Engineer: The target is the phage terminase large subunit from Gammaproteobacteria, possibly one domain of it, with residues numbered sequentially along each chain: MLFGGSRSGKTFLLVRNVVFRALKAPKSRHAIFRFRFNHVKSSIVQDTFPKVMDLAFPGVKWNLNKTDWYVEFPNGSQIWFAGLDDKERTEKILG
The starting binder, a nanobody and our first reference, is: QVQLQESGGGLVQAGGSLRLSCTVSGRTSSNNFMGWFRQAAGKGREFVAAMISGSGTTYHTDSVKGRFTISKDSAKNTMYLQMNSLKPEDTAVYYCAHQELDETSVFGEENFNWGQGTQVTVSS

The two are predicted to dock like this:
Amino acid sequence: MLFGGSRSGKTFLLVRNVVFRALKAPKSRHAIFRFRFNHVKSSIVQDTFPKVMDLAFPGVKWNLNKTDWYVEFPNGSQIWFAGLDDKERTEKILG
Amino acid sequence: QVQLQESGGGLVQAGGSLRLSCTVSGRTSSNNFMGWFRQAAGKGREFVAAMISGSGTTYHTDSVKGRFTISKDSAKNTMYLQMNSLKPEDTAVYYCAHQELDETSVFGEENFNWGQGTQVTVSS
């Protein structure tokens, strides 16, 4: 069951948990999907993810690759952003 | 709660075929992810194939394209993985995975319901 509350609260906690796992496991790969890529870009990449980093992980550096839509951390771990509506990209991220 | 039961695994010679089944029980919506992952001895779990129930979109990892086909029988709530032209490298425990999809959920392995796995062994 997802945590209750506002939509942004539930998404914040889910993204925070993904970031926490990425920071604990060097060179690990993680993915955040929504149904449609435009929704993951607008709601997570451009909004929730920066807020999570500012509020929960201040001082942790990260680099967003806007060509391939992933964030990389200094420990080499990555978080990839995708929509399930993109068949080829989903296959590459899952595979 | 969704529960998954795999079947159809076994021992087969290289070049042979097997069909895996994953029967779903419990409450599901019209929009969900159903997939197959596999884990060879000493390796991490890797993606094999999947489908989205709502759109009918299917996904296959490169190493199985042309050889494995994923399908569903909605009347039986059963997903199938038809595995043809099997290779020793396909030897693994195969797991069925499921996640309900909605606009607010983050999709990922940590949110999957998993079956118990079925062993596939391909001899040379």
Structures and binding changes alike are computed predictions, and no measurement has confirmed them. How would you characterise the impact of Glu103Asp, in CDR3, on the bound state?

Analyst: The bound state is predicted to be essentially unaltered, so the reference stays as it is. Glu103 bonds through its backbone to the target's Arg34 and through its side chain to the target's His39. Asp103 keeps the backbone bond, rests against His39 and forms a salt bridge with the target's Arg36. Both side chains are acidic, which probably explains why this basic patch accepts either.

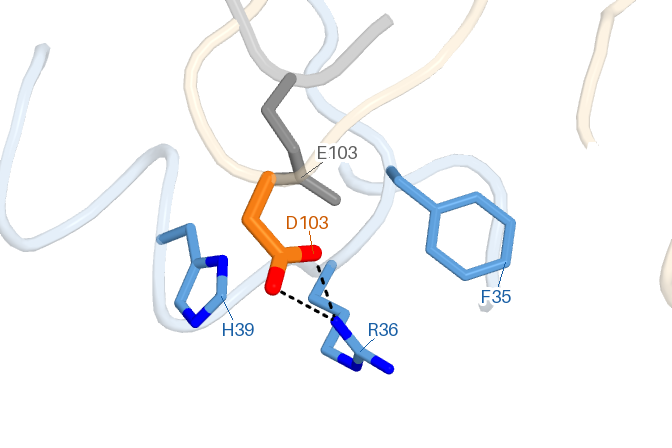
Glu103Asp near target residues Phe35, Arg36 and His39, with the old side chain in gray, the new one in orange and the target's residues in blue. In every panel, a dashed line is a polar contact in that particular model; the text follows the consensus of the predictions, so the two can differ.

Engineer: Would you kindly tell me whether the Tyr59Asn variant, changed in CDR2, is a gain or a loss for binding, in your view?

Analyst: Seemingly a loss, by the prediction, and the reference is kept. Tyr59 lies along the target's Lys87, Thr90 and Glu91, and its side chain hydrogen-bonds to the backbone of Leu84. Asn59 bonds to the backbone of Glu91 instead and touches Leu94. The binder also shifts on the target, and Lys65 of the binder loses its salt bridge with Glu91. Asparagine is polar but has no aromatic ring, so it probably cannot replace the broad surface that tyrosine offers.

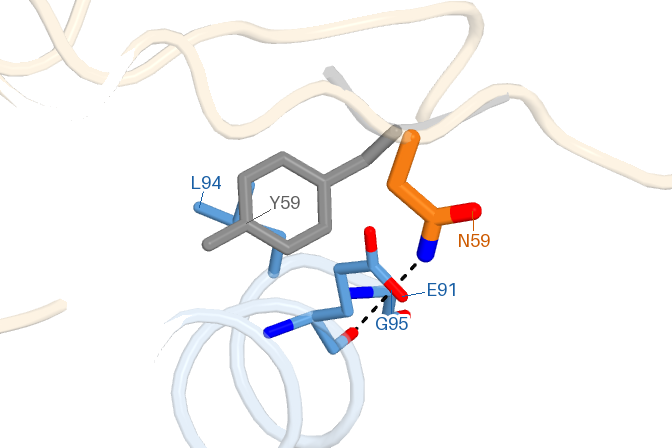
Tyr59Asn near target residues Glu91, Leu94 and Gly95, with the old binder laid onto the new pose.

Engineer: Staying in CDR2, tell me what Ile52Val does to affinity for the target.

Analyst: Leaves it unchanged, as far as the prediction can tell, so the substitution is not carried forward. Ile52 makes only marginal contact with the target's Phe35 and Leu84, while Val52 sits more firmly against Phe35. Both are greasy and similar in size, so a near-tie is unsurprising.

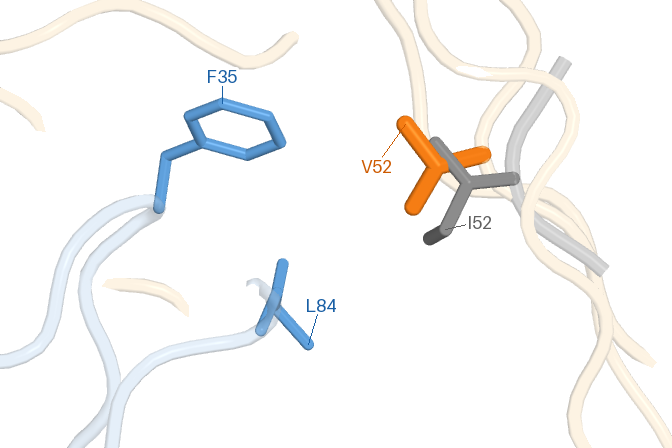
Ile52Val near target residues Phe35 and Leu84.

Engineer: Is binding better after Phe33His, in CDR1, or not?

Analyst: Not. It is predicted to be much worse, and the reference stands. The binder's Phe33 rests against the target's Leu94, a greasy helix residue. With His33 the prediction settles on no dependable bound arrangement, so there are no new contacts to read. The likely problem is that histidine is more polar than phenylalanine and suits a leucine less well.

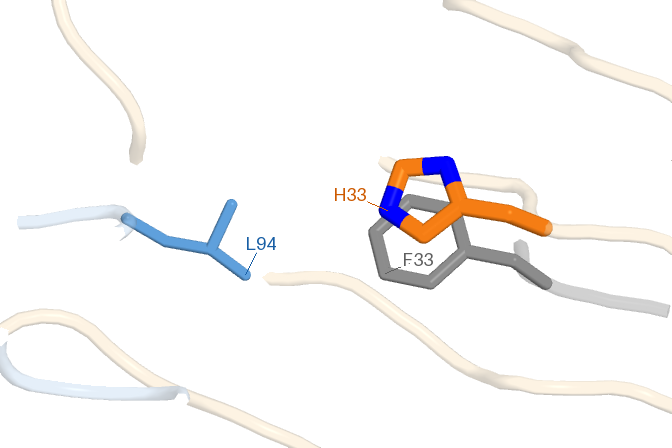
Phe33His near target residue Leu94.

Engineer: Does Asn31Arg, also in CDR1, strengthen the binding of the binder to the target?

Analyst: Yes, it is predicted to strengthen binding, and plainly so. Asn31Arg is carried forward into the new reference. Both Asn31 and Arg31 lie against the target's Phe35, so the contact at this position hardly explains the gain. Around it, Ile52 now touches Leu84, Leu101 moves from Leu84 to Phe35, and Glu103 rests against Arg34, while Thr57 leaves Lys87. Arginine's longer side chain may simply cover more of the surface, but that is a tentative reading.

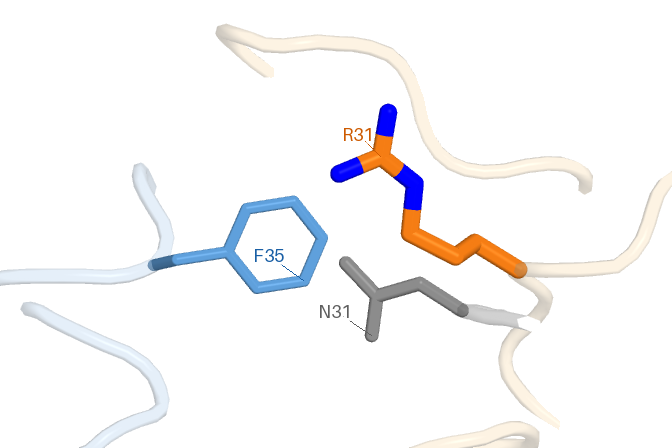
Asn31Arg near target residue Phe35.

Engineer: With Arg31 in place, how does the Phe33Trp variant stack up against the reference on binding?

Analyst: Behind it, according to the prediction, so Phe33 stays. Trp33 makes only glancing contact with the target's Leu84 and Leu94, whereas Phe33 sits squarely on Leu94. Nearby, the binder's Phe47 loses Gly95 and Glu103 no longer rests against Arg34. Tryptophan keeps the aromatic character but is bulkier, and probably fits this spot poorly.

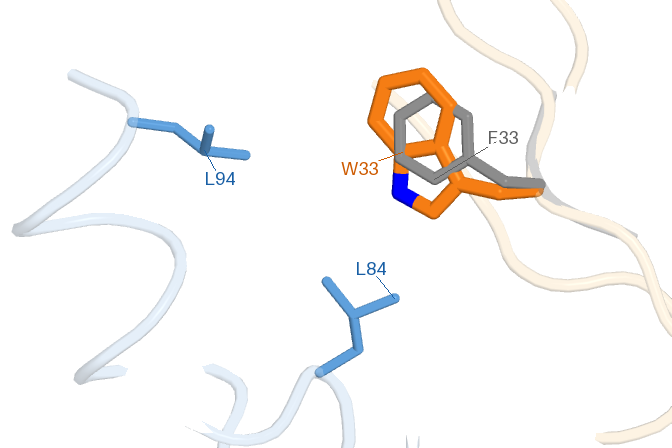
Phe33Trp near target residues Leu84 and Leu94, with the old binder laid onto the new pose.

Engineer: How would you characterise the impact of Ile52Thr on the bound state?

Analyst: The bound state is predicted to be about as stable as before, and the reference does not change. Ile52 rests against the target's Leu84. Thr52 hardly reaches it, but the binder's Leu101 takes up contact with the same leucine. That replacement may be why the loss of a greasy side chain costs so little.

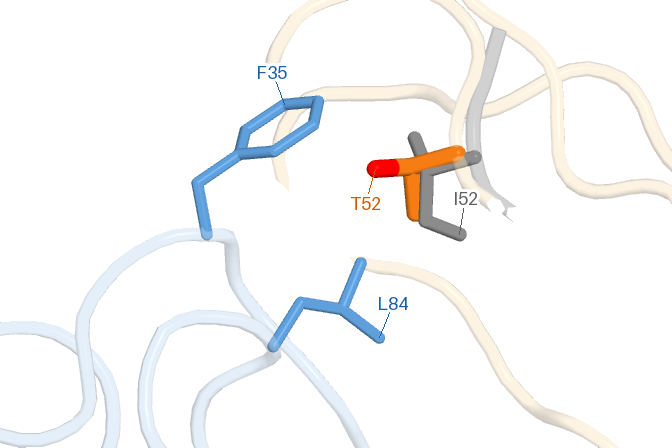
Ile52Thr near target residues Phe35 and Leu84.

Engineer: Would you kindly tell me whether the Ser105Asp variant, in CDR3, is a gain or a loss for binding, in your view?

Analyst: Seemingly a loss, on the computed ranking, and Ser105 is retained. In the reference, the backbone of Ser105 bonds to the backbone of the target's Phe33. Asp105 gives that up for a salt bridge with the target's Lys10, and the binder shifts. Its neighbour Asp102 also gains a salt bridge, with Arg7, while Phe47 loses Gly95. The new charge pairs evidently do not make up for what is lost, perhaps because the larger side chain disturbs a close backbone contact.

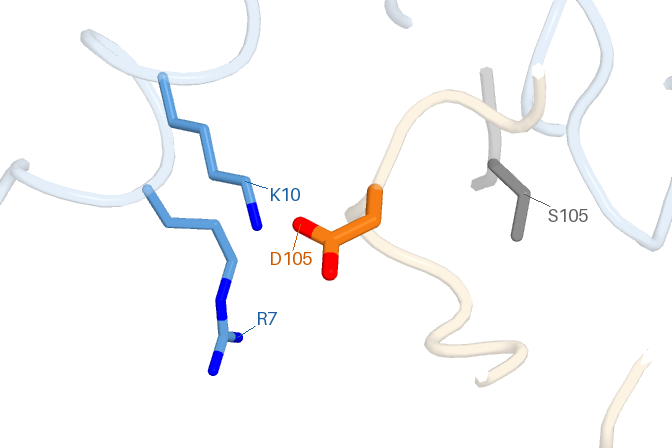
Ser105Asp near target residues Arg7 and Lys10, with the old binder laid onto the new pose.

Engineer: Back at position 59, tell me what Tyr59Leu does to affinity for the target.

Analyst: Lowers it, the prediction says, so tyrosine remains. Leu59 still lies against the target's Lys87, Thr90 and Glu91, but the side-chain hydrogen bond to the backbone of Leu84 is gone. Leucine is greasy and has no group that can make such a bond, which is the likeliest cost here.

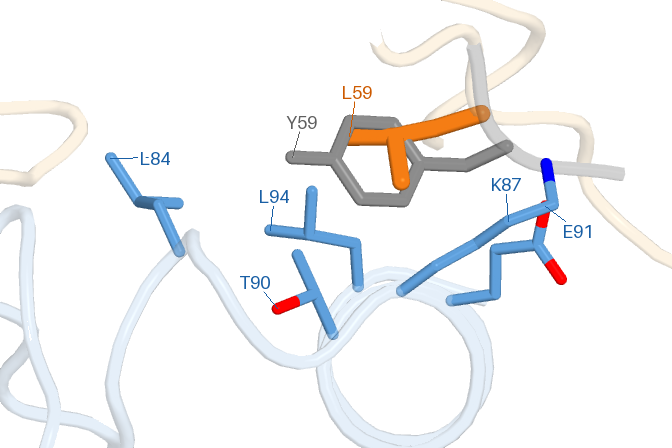
Tyr59Leu near target residues Leu84, Lys87, Thr90, Glu91 and Leu94.

Engineer: Is binding better after Ser105Thr, or not?

Analyst: Not. It is predicted to be worse, and the reference is unchanged. Thr105 keeps the backbone-to-backbone bond with the target's Phe33, and no other listed contact changes, so the contacts do not explain the drop. Threonine is serine plus one methyl group, so there may be little spare room here.

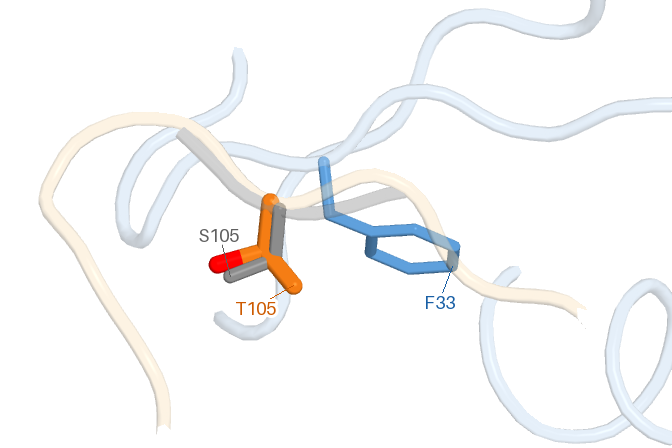
Ser105Thr near target residue Phe33.

Engineer: Does Thr58Asp, in CDR2, strengthen the binding of the binder to the target?

Analyst: No, binding is predicted to stay about the same, and Thr58 is kept. Thr58 holds the target's Lys87 through a backbone hydrogen bond. Asp58 holds it through a salt bridge instead, as expected for an acid beside a lysine. One link to Lys87 seems to have been exchanged for another, with no clear net benefit.

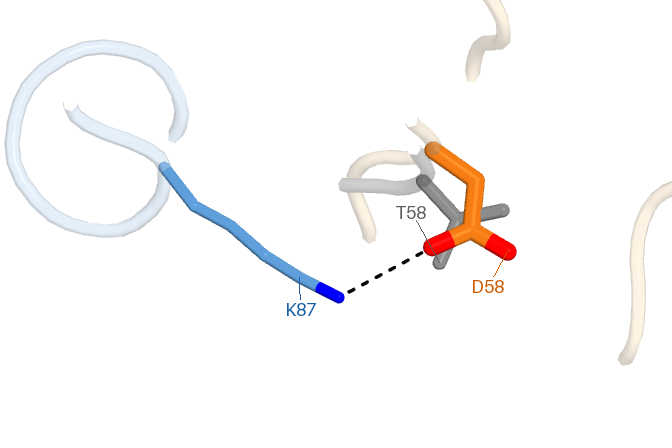
Thr58Asp near target residue Lys87.

Engineer: How does the Tyr59Arg variant stack up against the reference on binding?

Analyst: Far behind it, in the prediction, so Tyr59 stays again. No dependable bound arrangement emerges with Arg59, and its contacts cannot be compared with those of tyrosine. Arginine lacks the aromatic ring and brings a positive charge close to the target's Lys87, which is probably unfavourable.

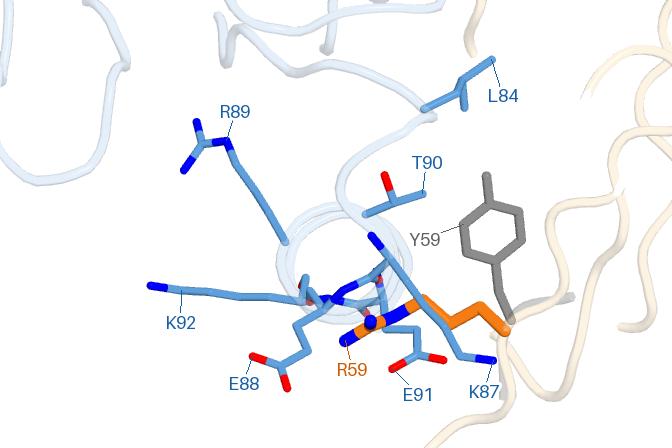
Tyr59Arg near target residues Leu84, Lys87, Glu88, Arg89, Thr90, Glu91 and Lys92, with the variant laid onto the earlier design's pose.

Engineer: How would you characterise the impact of Ser105Lys on the bound state?

Analyst: The bound state is predicted to be destabilised, and the reference stands. Lys105 loses the backbone bond to the target's Phe33 and only grazes Arg34. The binder's Glu103 swaps its salt bridge with Arg34 for a backbone hydrogen bond, and Phe47 loses Gly95. Like aspartate and threonine, lysine is larger than serine, which again suggests that a small residue is needed.

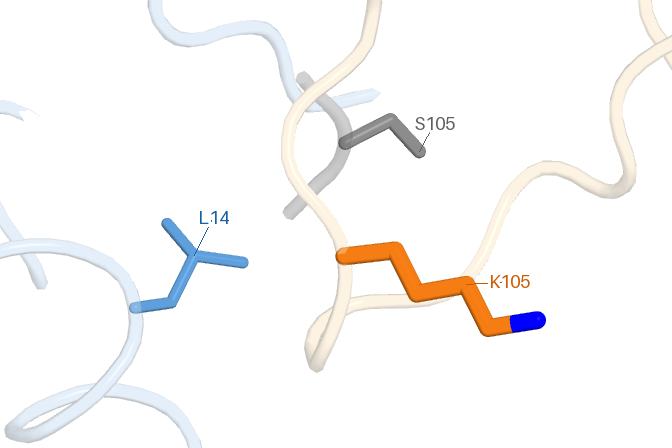
Ser105Lys near target residue Leu14, with the old binder laid onto the new pose.

Engineer: Would you kindly tell me whether the Asn111Asp variant, towards the end of CDR3, is a gain or a loss for binding, in your view?

Analyst: Seemingly a gain, and a plain one by the prediction. Asn111Asp joins Asn31Arg in the new reference. Asn111 makes only slight contact with the target's Arg21, a helix residue, while Asp111 forms a salt bridge with it. Swapping a neutral side chain for an acidic one beside an arginine is the likely source of the improvement. Thr58 also gains a side-chain hydrogen bond to Lys87.

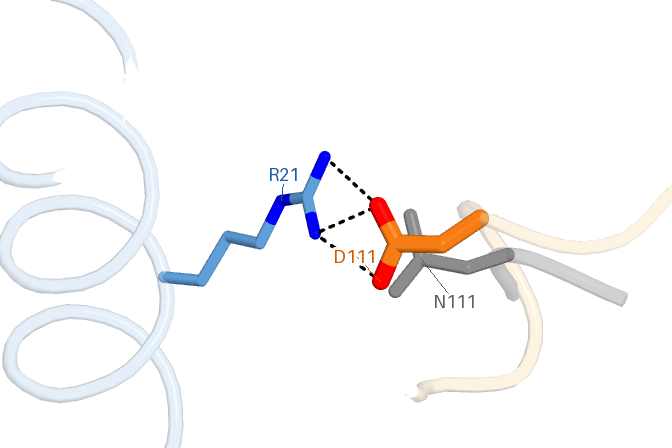
Asn111Asp near target residue Arg21.

Engineer: Now that the reference carries both, tell me what Arg31Glu does to affinity for the target.

Analyst: Leaves it unchanged, in the prediction, so Arg31 is kept. In this reference Arg31 only skims the target's Phe35, and Glu31 lies more fully against it, though Thr58 loses its side-chain bond to Lys87. Reversing the charge makes no clear difference, so a positive charge is probably not what matters here. Both side chains are longer than the original asparagine.

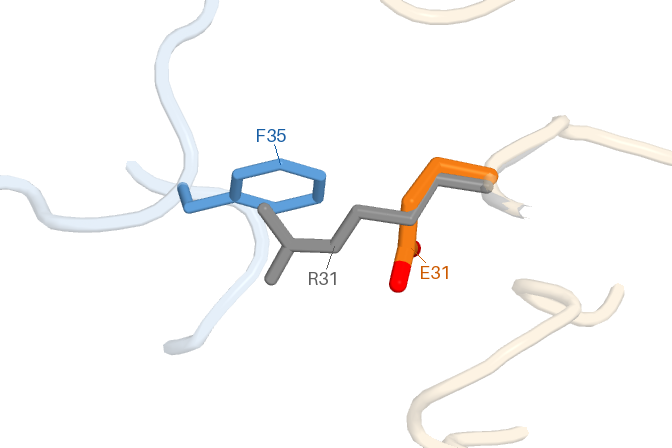
Arg31Glu near target residue Phe35.

Engineer: Is binding better after Glu103Gln, or not?

Analyst: Not. It is predicted to be worse, and Glu103 stays. In the current reference Glu103 forms salt bridges with the target's Arg7 and Arg34. Gln103 keeps only a backbone hydrogen bond to Arg34, and the neighbouring Thr104 loses Leu14 and Ile44. Glutamine is almost the same size as glutamate but carries no charge, so the missing negative charge is the probable cause.

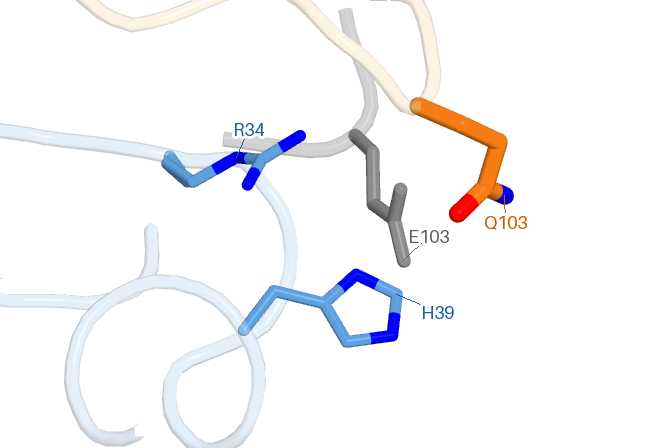
Glu103Gln near target residues Arg34 and His39, with the old binder laid onto the new pose.

Engineer: Does Thr58Ile strengthen the binding of the binder to the target?

Analyst: No, binding is predicted to stay about the same, and the reference is unchanged. Thr58 bonds to the target's Lys87 through both backbone and side chain. Ile58 keeps the backbone bond, which does not depend on side-chain chemistry and may be why the swap is tolerated.

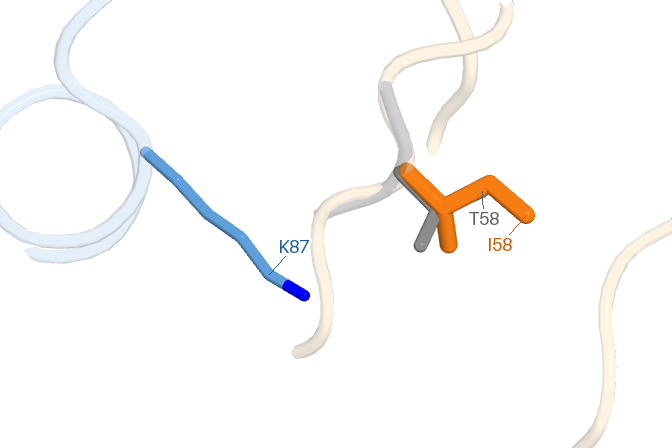
Thr58Ile near target residue Lys87.

Engineer: How does the Thr104Glu variant, in CDR3, stack up against the reference on binding?

Analyst: Roughly level, the prediction suggests, so Thr104 is kept. Thr104 touches the target's Leu14, Arg34 and Ile44 and hydrogen-bonds to Arg34. Glu104 moves to Arg7, the binder shifts, and Glu103 loses its salt bridge with Arg34. Gains elsewhere, such as Phe33 reaching Leu84, may offset those losses.

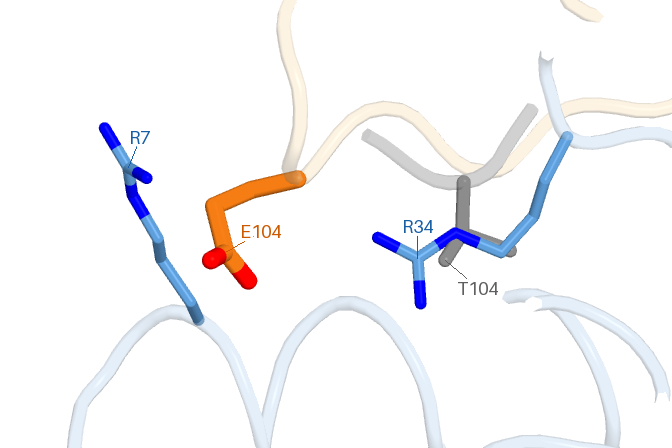
Thr104Glu near target residues Arg7 and Arg34, with the old binder laid onto the new pose.

Engineer: Which design ends up as the overall best, and how does it compare with the start?

Analyst: It is the starting binder with Asn31Arg + Asn111Asp, predicted to bind far better than the start, though its modelled interface earns only moderate confidence. Its sequence is: QVQLQESGGGLVQAGGSLRLSCTVSGRTSSRNFMGWFRQAAGKGREFVAAMISGSGTTYHTDSVKGRFTISKDSAKNTMYLQMNSLKPEDTAVYYCAHQELDETSVFGEEDFNWGQGTQVTVSS

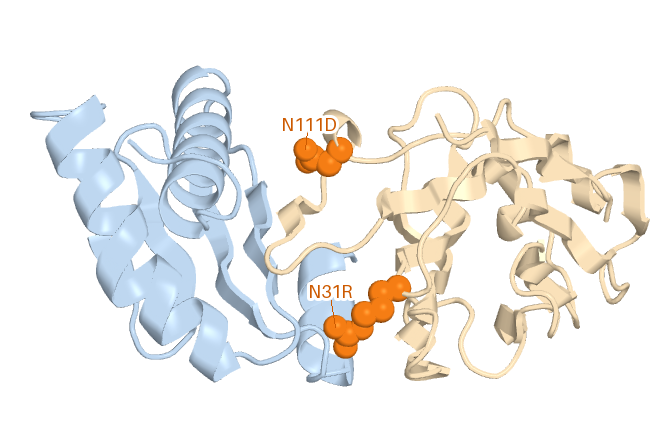
The whole final complex, with the target in pale blue, the binder in pale orange and the side chains that differ from the start as orange spheres.

Engineer: What does this target want from a binder?

Analyst: The predictions favor aromatic residues against the helix that carries Lys87 to Leu94. Position 59 wants tyrosine, which combines a ring with a hydrogen-bonding group; asparagine, leucine and arginine all fall short, arginine most of all. Position 33 wants phenylalanine, since histidine fares much worse and tryptophan also loses.

They also favor acids facing the target's arginines. Position 103 should stay acidic: aspartate held level in the starting design, while uncharged glutamine lost later. Aspartate at 111 pairs with Arg21. Position 105 should stay serine, since every larger residue tried there lost, even with a new salt bridge or the backbone bond intact.

Positions 52, 58 and 104 look tolerant of the few changes tried. At 31, arginine improves on asparagine, but glutamate later matches arginine, so length may matter more than charge. The binder's Phe47, Lys65, Val106 and Phe107 also touch the target in the model, but no substitution tests them. What to avoid is bulk at 105, lost aromaticity at 33 or 59, and lost negative charge at 103.